Tuning a minibinder against rat GIMAP8

The surface covered by this minibinder lay on the AIG1-type G domain of rat GTPase IMAP family member 8. It ran along a helix of mixed charged and nonpolar side chains, beside a loop bearing an aspartate and a tryptophan.

Target sequence: KELLNIILLGRSGVGKSATGNTILGRPAFVSQLRAQPVTSRSQSGRRTLDWQDIVVVDTPSLNQMSGTEKNPAQLKKEIKQCLLQNCEEGMKVFVLVFQLGRFTQEDEAVVEQLEASFEENIMKYMIVLFTRKEDLGDGDLYDFTNNTKNKVLKRIFKKCKGRVCAFNNKETGEDQETQVKALLTIANDLKRSYDEHSTSWMDQLKSAVG

Starting binder, 65 residues: VSMEELEALVDEVGRRAVLMGNDKKAVEAYDAKKRIFSGNLSEEEREEAYRRAQAMLEELERRAQ

Predicted complex (target, then binder):
């Protein structure tokens, strides 16, 4: 069996933990009203699906990991700690979560902070995921991604080479599984683009060495 | 057709399907990948899977017009 680590990133309020629960097919990540310790540290869940073992890592919000000074080195350190504490041996992909229809200046800052902390490298292994897929109505994600006028979204879509998907986290049953399979399909294609540089970069993320 | 070539094509179909919002084709590509990992495909079965993946990609390209 292949092992895939999925690291969820995003600001508070975008549905990051709910996205993790959708991937795992169970309510693994608690988002209780005042459960602050859960949002202040990373947590993970595991699921076996078909030929894969999937580890989902739900990180603290990007706001919390960056700190009040928005220090790139601090954000990088916090993400490395999440990987060290939660990831298992295997491929890693990052899933950056946004809420459809609510891409704000806070989300732009998240993108800029990731770029400042990791430059281009993290985007090579990134999938952009929009929550609230139901807000597309009869529209489709392809039209949304190609027609946006937002310069930050255009930049990250290009850097992620079009690896974009959307979830309705209220779906259950077969519809929920369809969404998860769509995400995993993108991750499987990304695996094919891994090379010696990808492996080296990922290994450096697991160590204190920069 | 090698297994590596088949896997690469199936993965490309899946990625294109997801980008285009075609959930049906994305699931079909996923299930094709699952079949690749679940058993030994004969040479004939590999070639048939490859032709199916090519047809899916062509369909996705036509709908992108």
């Amino acid at each position: 069996k292949e092992l895939l680590n999925i690291i969820l990133l995003g600001r508070s309020g975008v549905g990051k933990s709910a996205t993790g629960n959708t991937i795992l097919g169970r309510p693994a990540f608690v988002s209780q009203l005042r459960a602050q310790p859960v949002t202040s540290r990373s947590q993970s869940g595991r699921r076996t699906l078909d030929w894969q073992d999937i580890v989902v890592v739900d990180t603290p919000s990007l706001n919390q990991m960056s700190g009040t000074e928005k220090n790139p080195a601090q954000l990088k350190k916090e993400i490395k700690q999440c990987l060290l504490q939660n990831c298992e041996e295997g491929m890693k992909v990052f899933v950056l979560v946004f809420q459809l229809g609510r891409f704000t200046q806070e989300d732009e800052a998240v993108v800029e902070q990731l770029e400042a902390s990791f430059e281009e490298n993290i985007m090579k292994y990134m999938i952009v995921l929009f929550t609230r897929k139901e807000d597309l109505g009869d529209g489709d994600l392809y039209d949304f991604t190609n027609n946006t006028k937002n310069k930050v979204l255009k930049r990250i879509f290009k850097k992620c080479k079009g690896r974009v998907c959307a979830f309705n986290n209220k779906e259950t049953g077969e519809d929920q599984e369809t969404q998860v399979k769509a995400l995993l399909t993108i991750a499987n294609d990304l695996k094919r683009s891994y090379d010696e540089h990808s492996t080296s970069w990922m290994d450096q993320l697991k160590s204190a060495v920069g | 057709v090698s297994m590596e070539e088949l896997e690469a094509l199936v993965d490309e179909v899946g990625r294109r399907a997801v980008l285009m919002g075609n959930d049906k084709k994305a699931v079909e590509a996923y299930d094709a990948k699952k079949r690749i990992f679940s058993g030994n495909l004969s040479e004939e079965e590999r070639e048939e899977a490859y032709r199916r993946a090519q047809a899916m990609l062509e369909e996705l390209e036509r709908r992108a017009q």

All structures and binding effects here came from computation, not experiment. Each round modified the template, meaning the best design so far.

Round 1 changed D to S at position 11, V to Q at 27 and K to N at 33. D11 had formed a salt bridge with target R192, V27 had touched target T178, and K33 had lain against target W51 and N188. The variant was predicted to lose much of its affinity. It found no reliable placement, possibly because several supports changed at once.

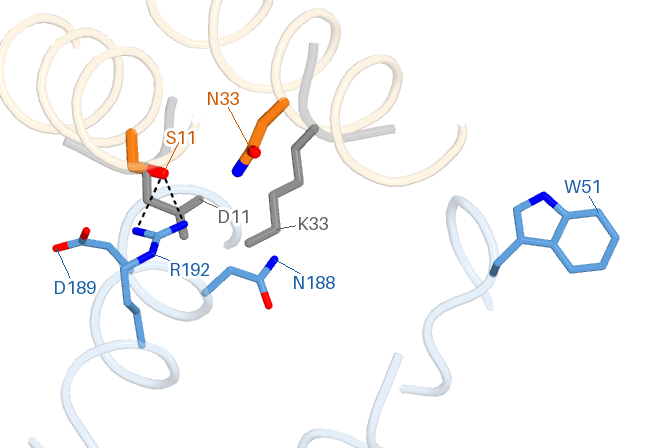
D to S at 11 and K to N at 33, with old side chains gray, new ones orange, and target W51, N188, D189 and R192 blue. The close-ups each come from a single predicted structure, whose polar contacts are dashed; the description keeps to bonds found in a majority of the models.

Round 2 changed V to A at position 18, M to S at 20 and D to E at 23. V18 had contacted target C165, A182, T185 and I186, M20 had met target Y142, and D23 had paired with target K133. The computed verdict was an improved binder, which became the template. The binder shifted, keeping the K133 salt bridge and giving its A26 a backbone hydrogen bond with target T185. Smaller side chains may have allowed a better seating.

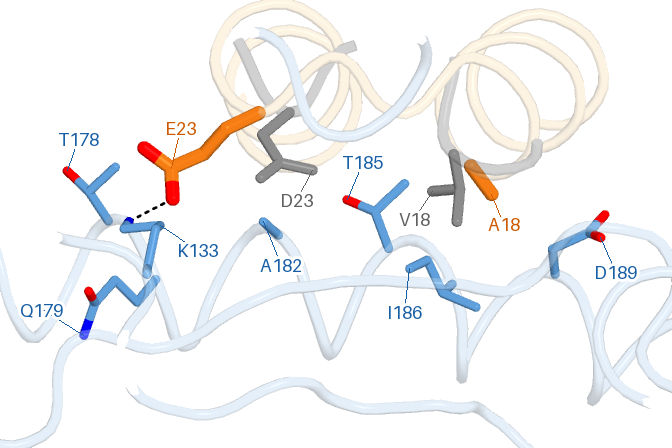
V to A at 18 and D to E at 23 near target K133, T185 and I186, with the old binder overlaid on the new pose.

Round 3 changed D to Q at position 11, K to F at 33 and A to N at 49. D11 had grazed target R192, K33 had rested on target W51, and A49 had no lasting partner. Predicted engagement was comparable to the template, which stayed. F33 reached target W51 and N188, but A18 left target T185, so small effects may have cancelled.

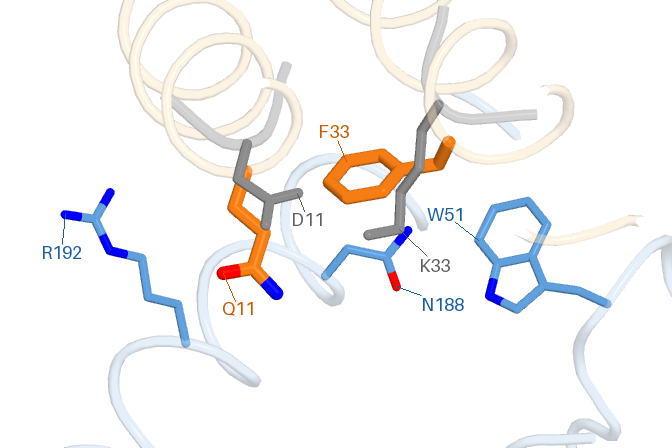
K to F at 33 and D to Q at 11, with target W51, N188 and R192.

Round 4 repeated D to Q at position 11 and K to F at 33, adding A to Q at 26, where alanine had touched target A182 and T185. Modelled binding showed a gain, and all three changes were kept. Q26 retained the backbone hydrogen bond and extended to target I186. Since the shared changes brought no gain in round 3, glutamine's longer reach was the likeliest cause.

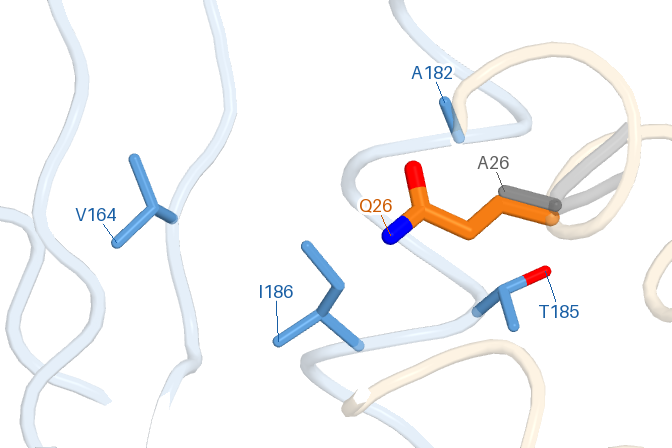
A to Q at 26, with target V164, A182, T185 and I186.

Round 5 changed R to Y at position 15, A to L at 18 and Y to M at 30. R15 had touched target D189, and A18 target T185, I186 and D189. Y30 had hydrogen-bonded to target D50 while nestling against target W51, K181 and L184. The prediction was a large affinity loss, with no dependable pose. Losing tyrosine's ring and hydroxyl, or crowding position 18, could explain it.

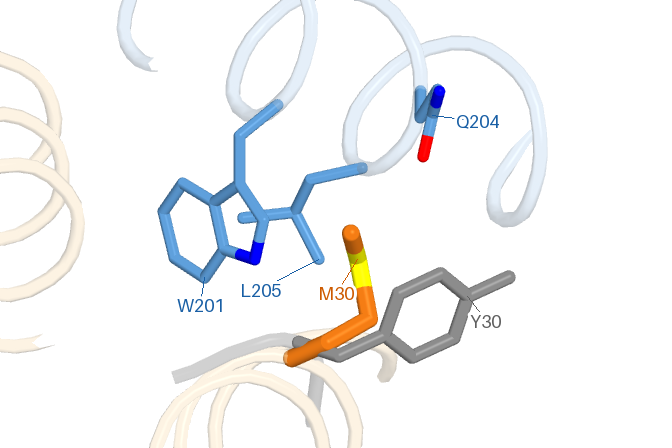
Y to M at 30 near target W201, Q204 and L205, with the old binder overlaid on the new pose.

Round 6 changed K to L at position 25 and S to K at 38, both on the binder's second helix and without steady target contact. With these changes, the modelled interaction was reinforced, and both joined the template. Neither new residue engaged the target consistently, so the contacts did not explain the gain.

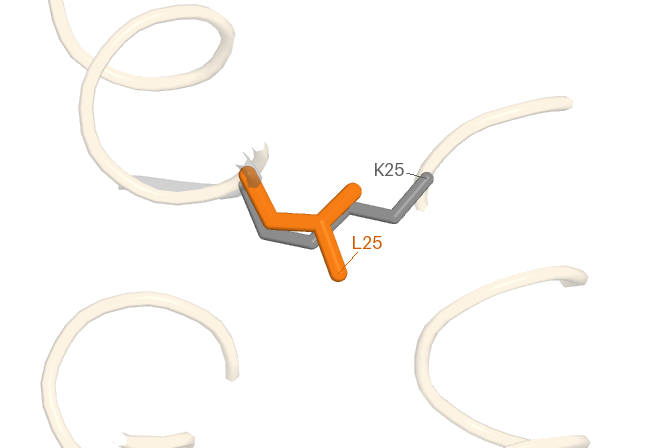
K to L at 25, with no target residue close enough to draw.

Round 7 changed S to W at position 20 and Q to M at 26. S20 had brushed target Y142, while Q26 had lain along target A182, T185 and I186. The variant was expected to bind far more weakly, and its placement was uncertain. Tryptophan may have been too bulky, or methionine a poor substitute for the polar amide.

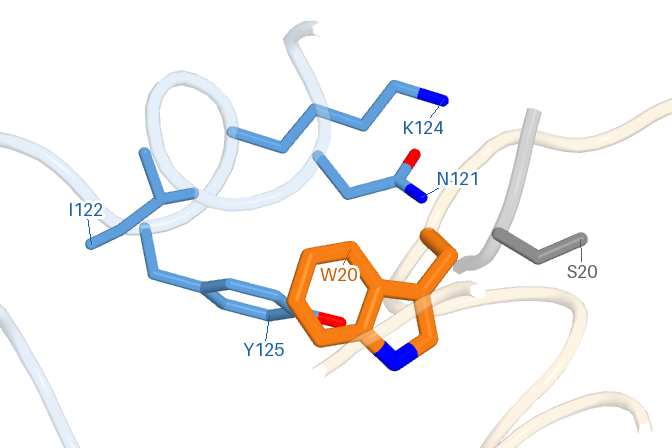
S to W at 20 near target N121, I122, K124 and Y125, with the old binder overlaid on the new pose.

Round 8 changed A to V at position 18, facing the target helix, and E to S at 23, the partner of target K133 and T178. The predicted verdict was a severely impaired binder. V18 added contact with target R163, but S23 could not replace the salt bridge. The lost charge, the branched valine or both probably contributed.

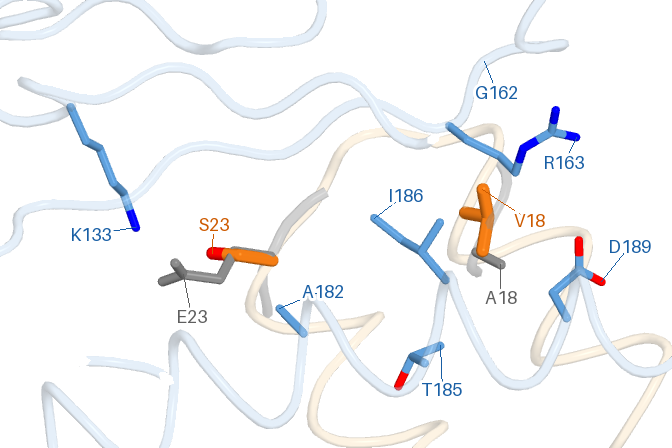
A to V at 18 and E to S at 23, with target K133, R163, T185 and I186.

Round 9 changed L to E at position 19, V to W at 27 and Y to K at 30. L19 had skimmed target Y142 and K161 through R163, V27 had met target T178, K181 and A182, and Y30 had spanned the target's loop and helix. Computed engagement fell far below the template's, and no convincing pose emerged. New charges and extra bulk plausibly spoiled the packing.

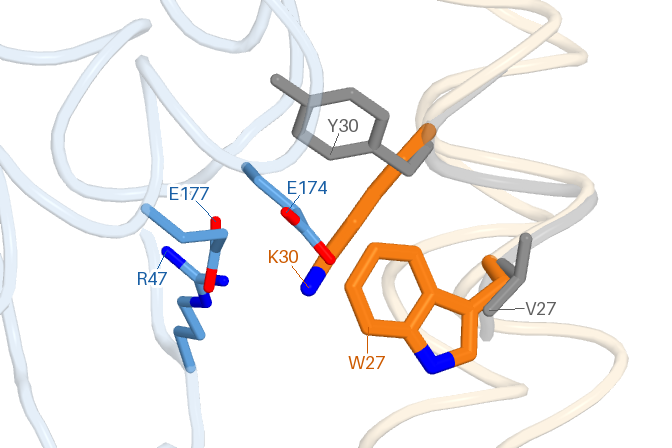
Y to K at 30 and V to W at 27 near target R47, E174 and E177, with the old binder overlaid on the new pose.

Round 10 changed S to V at position 20, F to D at 33 and F to I at 37. S20 had grazed target Y142, and both phenylalanines had leaned on target W51. Predicted binding showed a large loss. V20 settled against target Y142 and D33 paired with target R192, but positions 33 and 37 both lost target W51. The salt bridge apparently could not compensate for aromatic packing.

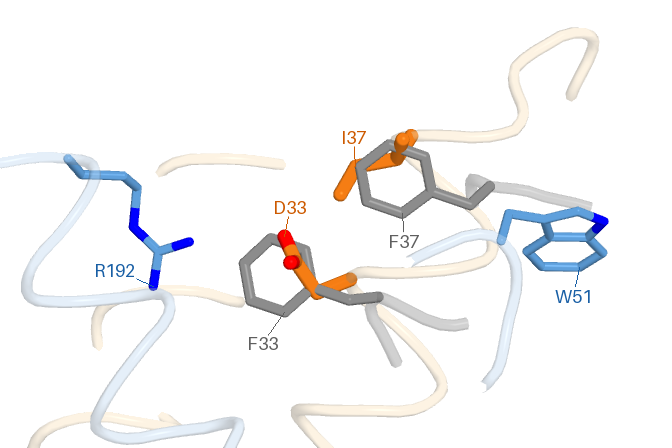
F to D at 33 and F to I at 37, with target W51 and R192.

Round 11 changed G to Y at position 21, Y to S at 30 and R to N at 63. G21, in a binder loop, had lightly touched the target around L141, Y30 had bonded to target D50, and R63 had formed a salt bridge with target D140. Predicted affinity dropped steeply, leaving no trustworthy pose. Removing the Y30 ring was again a suspect, though either other change could have mattered.

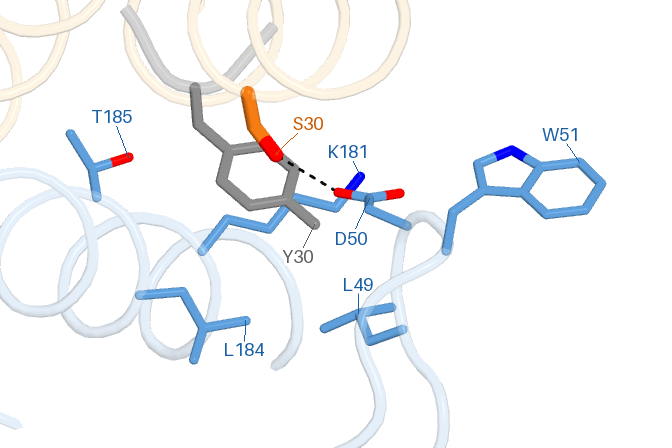
Y to S at 30, with target D50, W51, K181 and L184.

Round 12 changed G to Y at position 14, A to I at 18 and L to G at 19. G14 had skimmed the target helix, A18 had rested on it, and L19 had brushed target Y142. Together the changes badly undermined the modelled interaction. Y14 met target T185, N188 and D189, but R15, E23 and Q26 of the binder each lost packing, suggesting that added bulk displaced them.

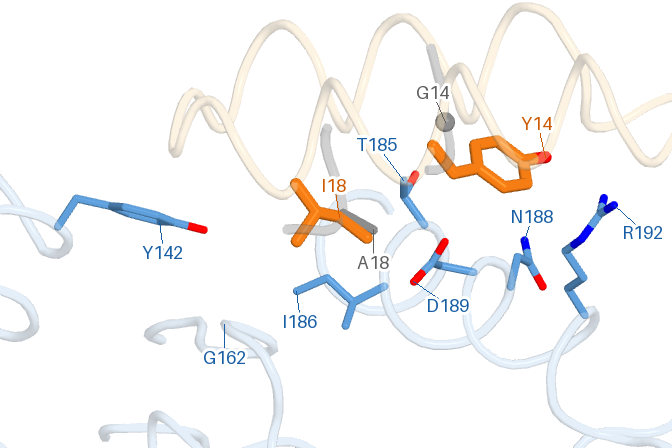
A to I at 18 and G to Y at 14, with target Y142, T185, N188 and D189.

Round 13 changed A to G at position 18, E to P at 23 and Q to A at 26. A18 and Q26 had shared target T185 and I186, and E23 had paired with target K133. The variant was predicted to lose affinity heavily. G18 made only faint contact, the salt bridge vanished, and A26 fell short of target I186. Glycine and proline may also have weakened the binder's helices.

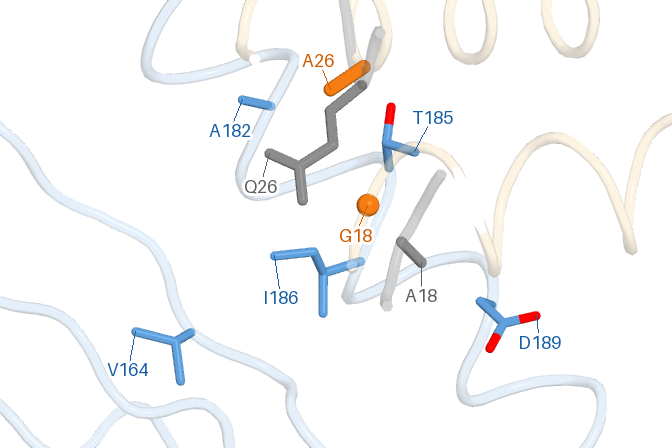
Q to A at 26 and A to G at 18, with target A182, T185 and I186.

Round 14 changed A to I at position 18 and Q to A at 26, both previously against target T185 and I186. The computed verdict was a much poorer binder. I18 missed target D189, A26 kept only target T185, and binder Y30 lost its backbone hydrogen bond. Bulk at 18 apparently could not replace reach at 26.

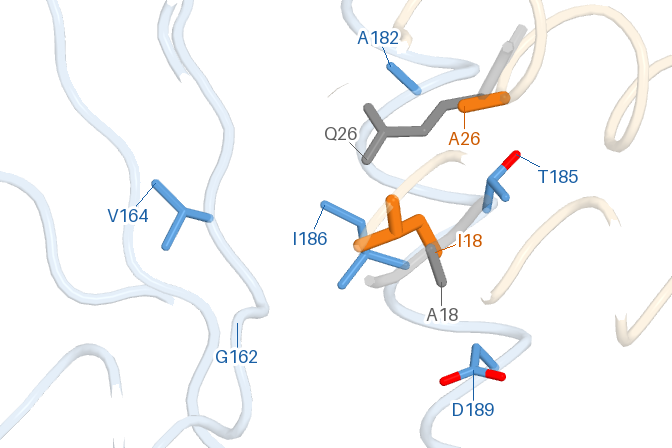
A to I at 18 and Q to A at 26, with target A182, T185, I186 and D189.

The best design came from round 6, included the changes from rounds 2 and 4, and was predicted to bind far better than the start.

Final sequence: VSMEELEALVQEVGRRAALSGNEKLQVEAYDAFKRIFKGNLSEEEREEAYRRAQAMLEELERRAQ

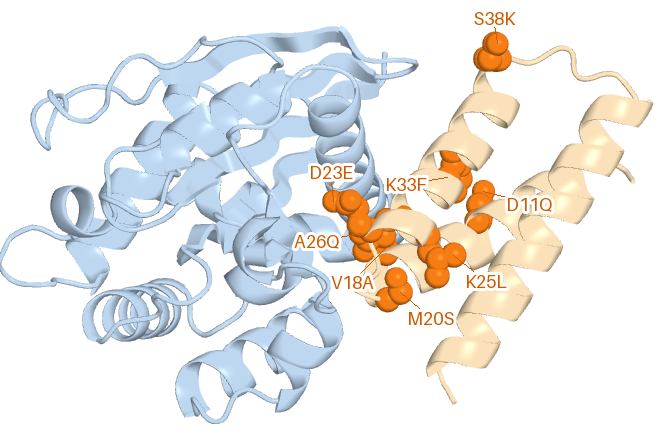
The final complex, with the target pale blue, the binder pale orange and changed side chains as orange spheres.

The predictions favored an interface carried mainly by the binder's second helix: an acidic residue at 23 for target K133, glutamine at 26 reaching target I186, tyrosine at 30 between target D50 and L184, and aromatic rings at 33 and 37 against target W51. On the first helix they favored alanine at 18. They disfavored extra bulk facing the target helix, glycine or proline replacing helical contacts, and loss of the aromatic rings, though each preference was inferred from changes made in groups.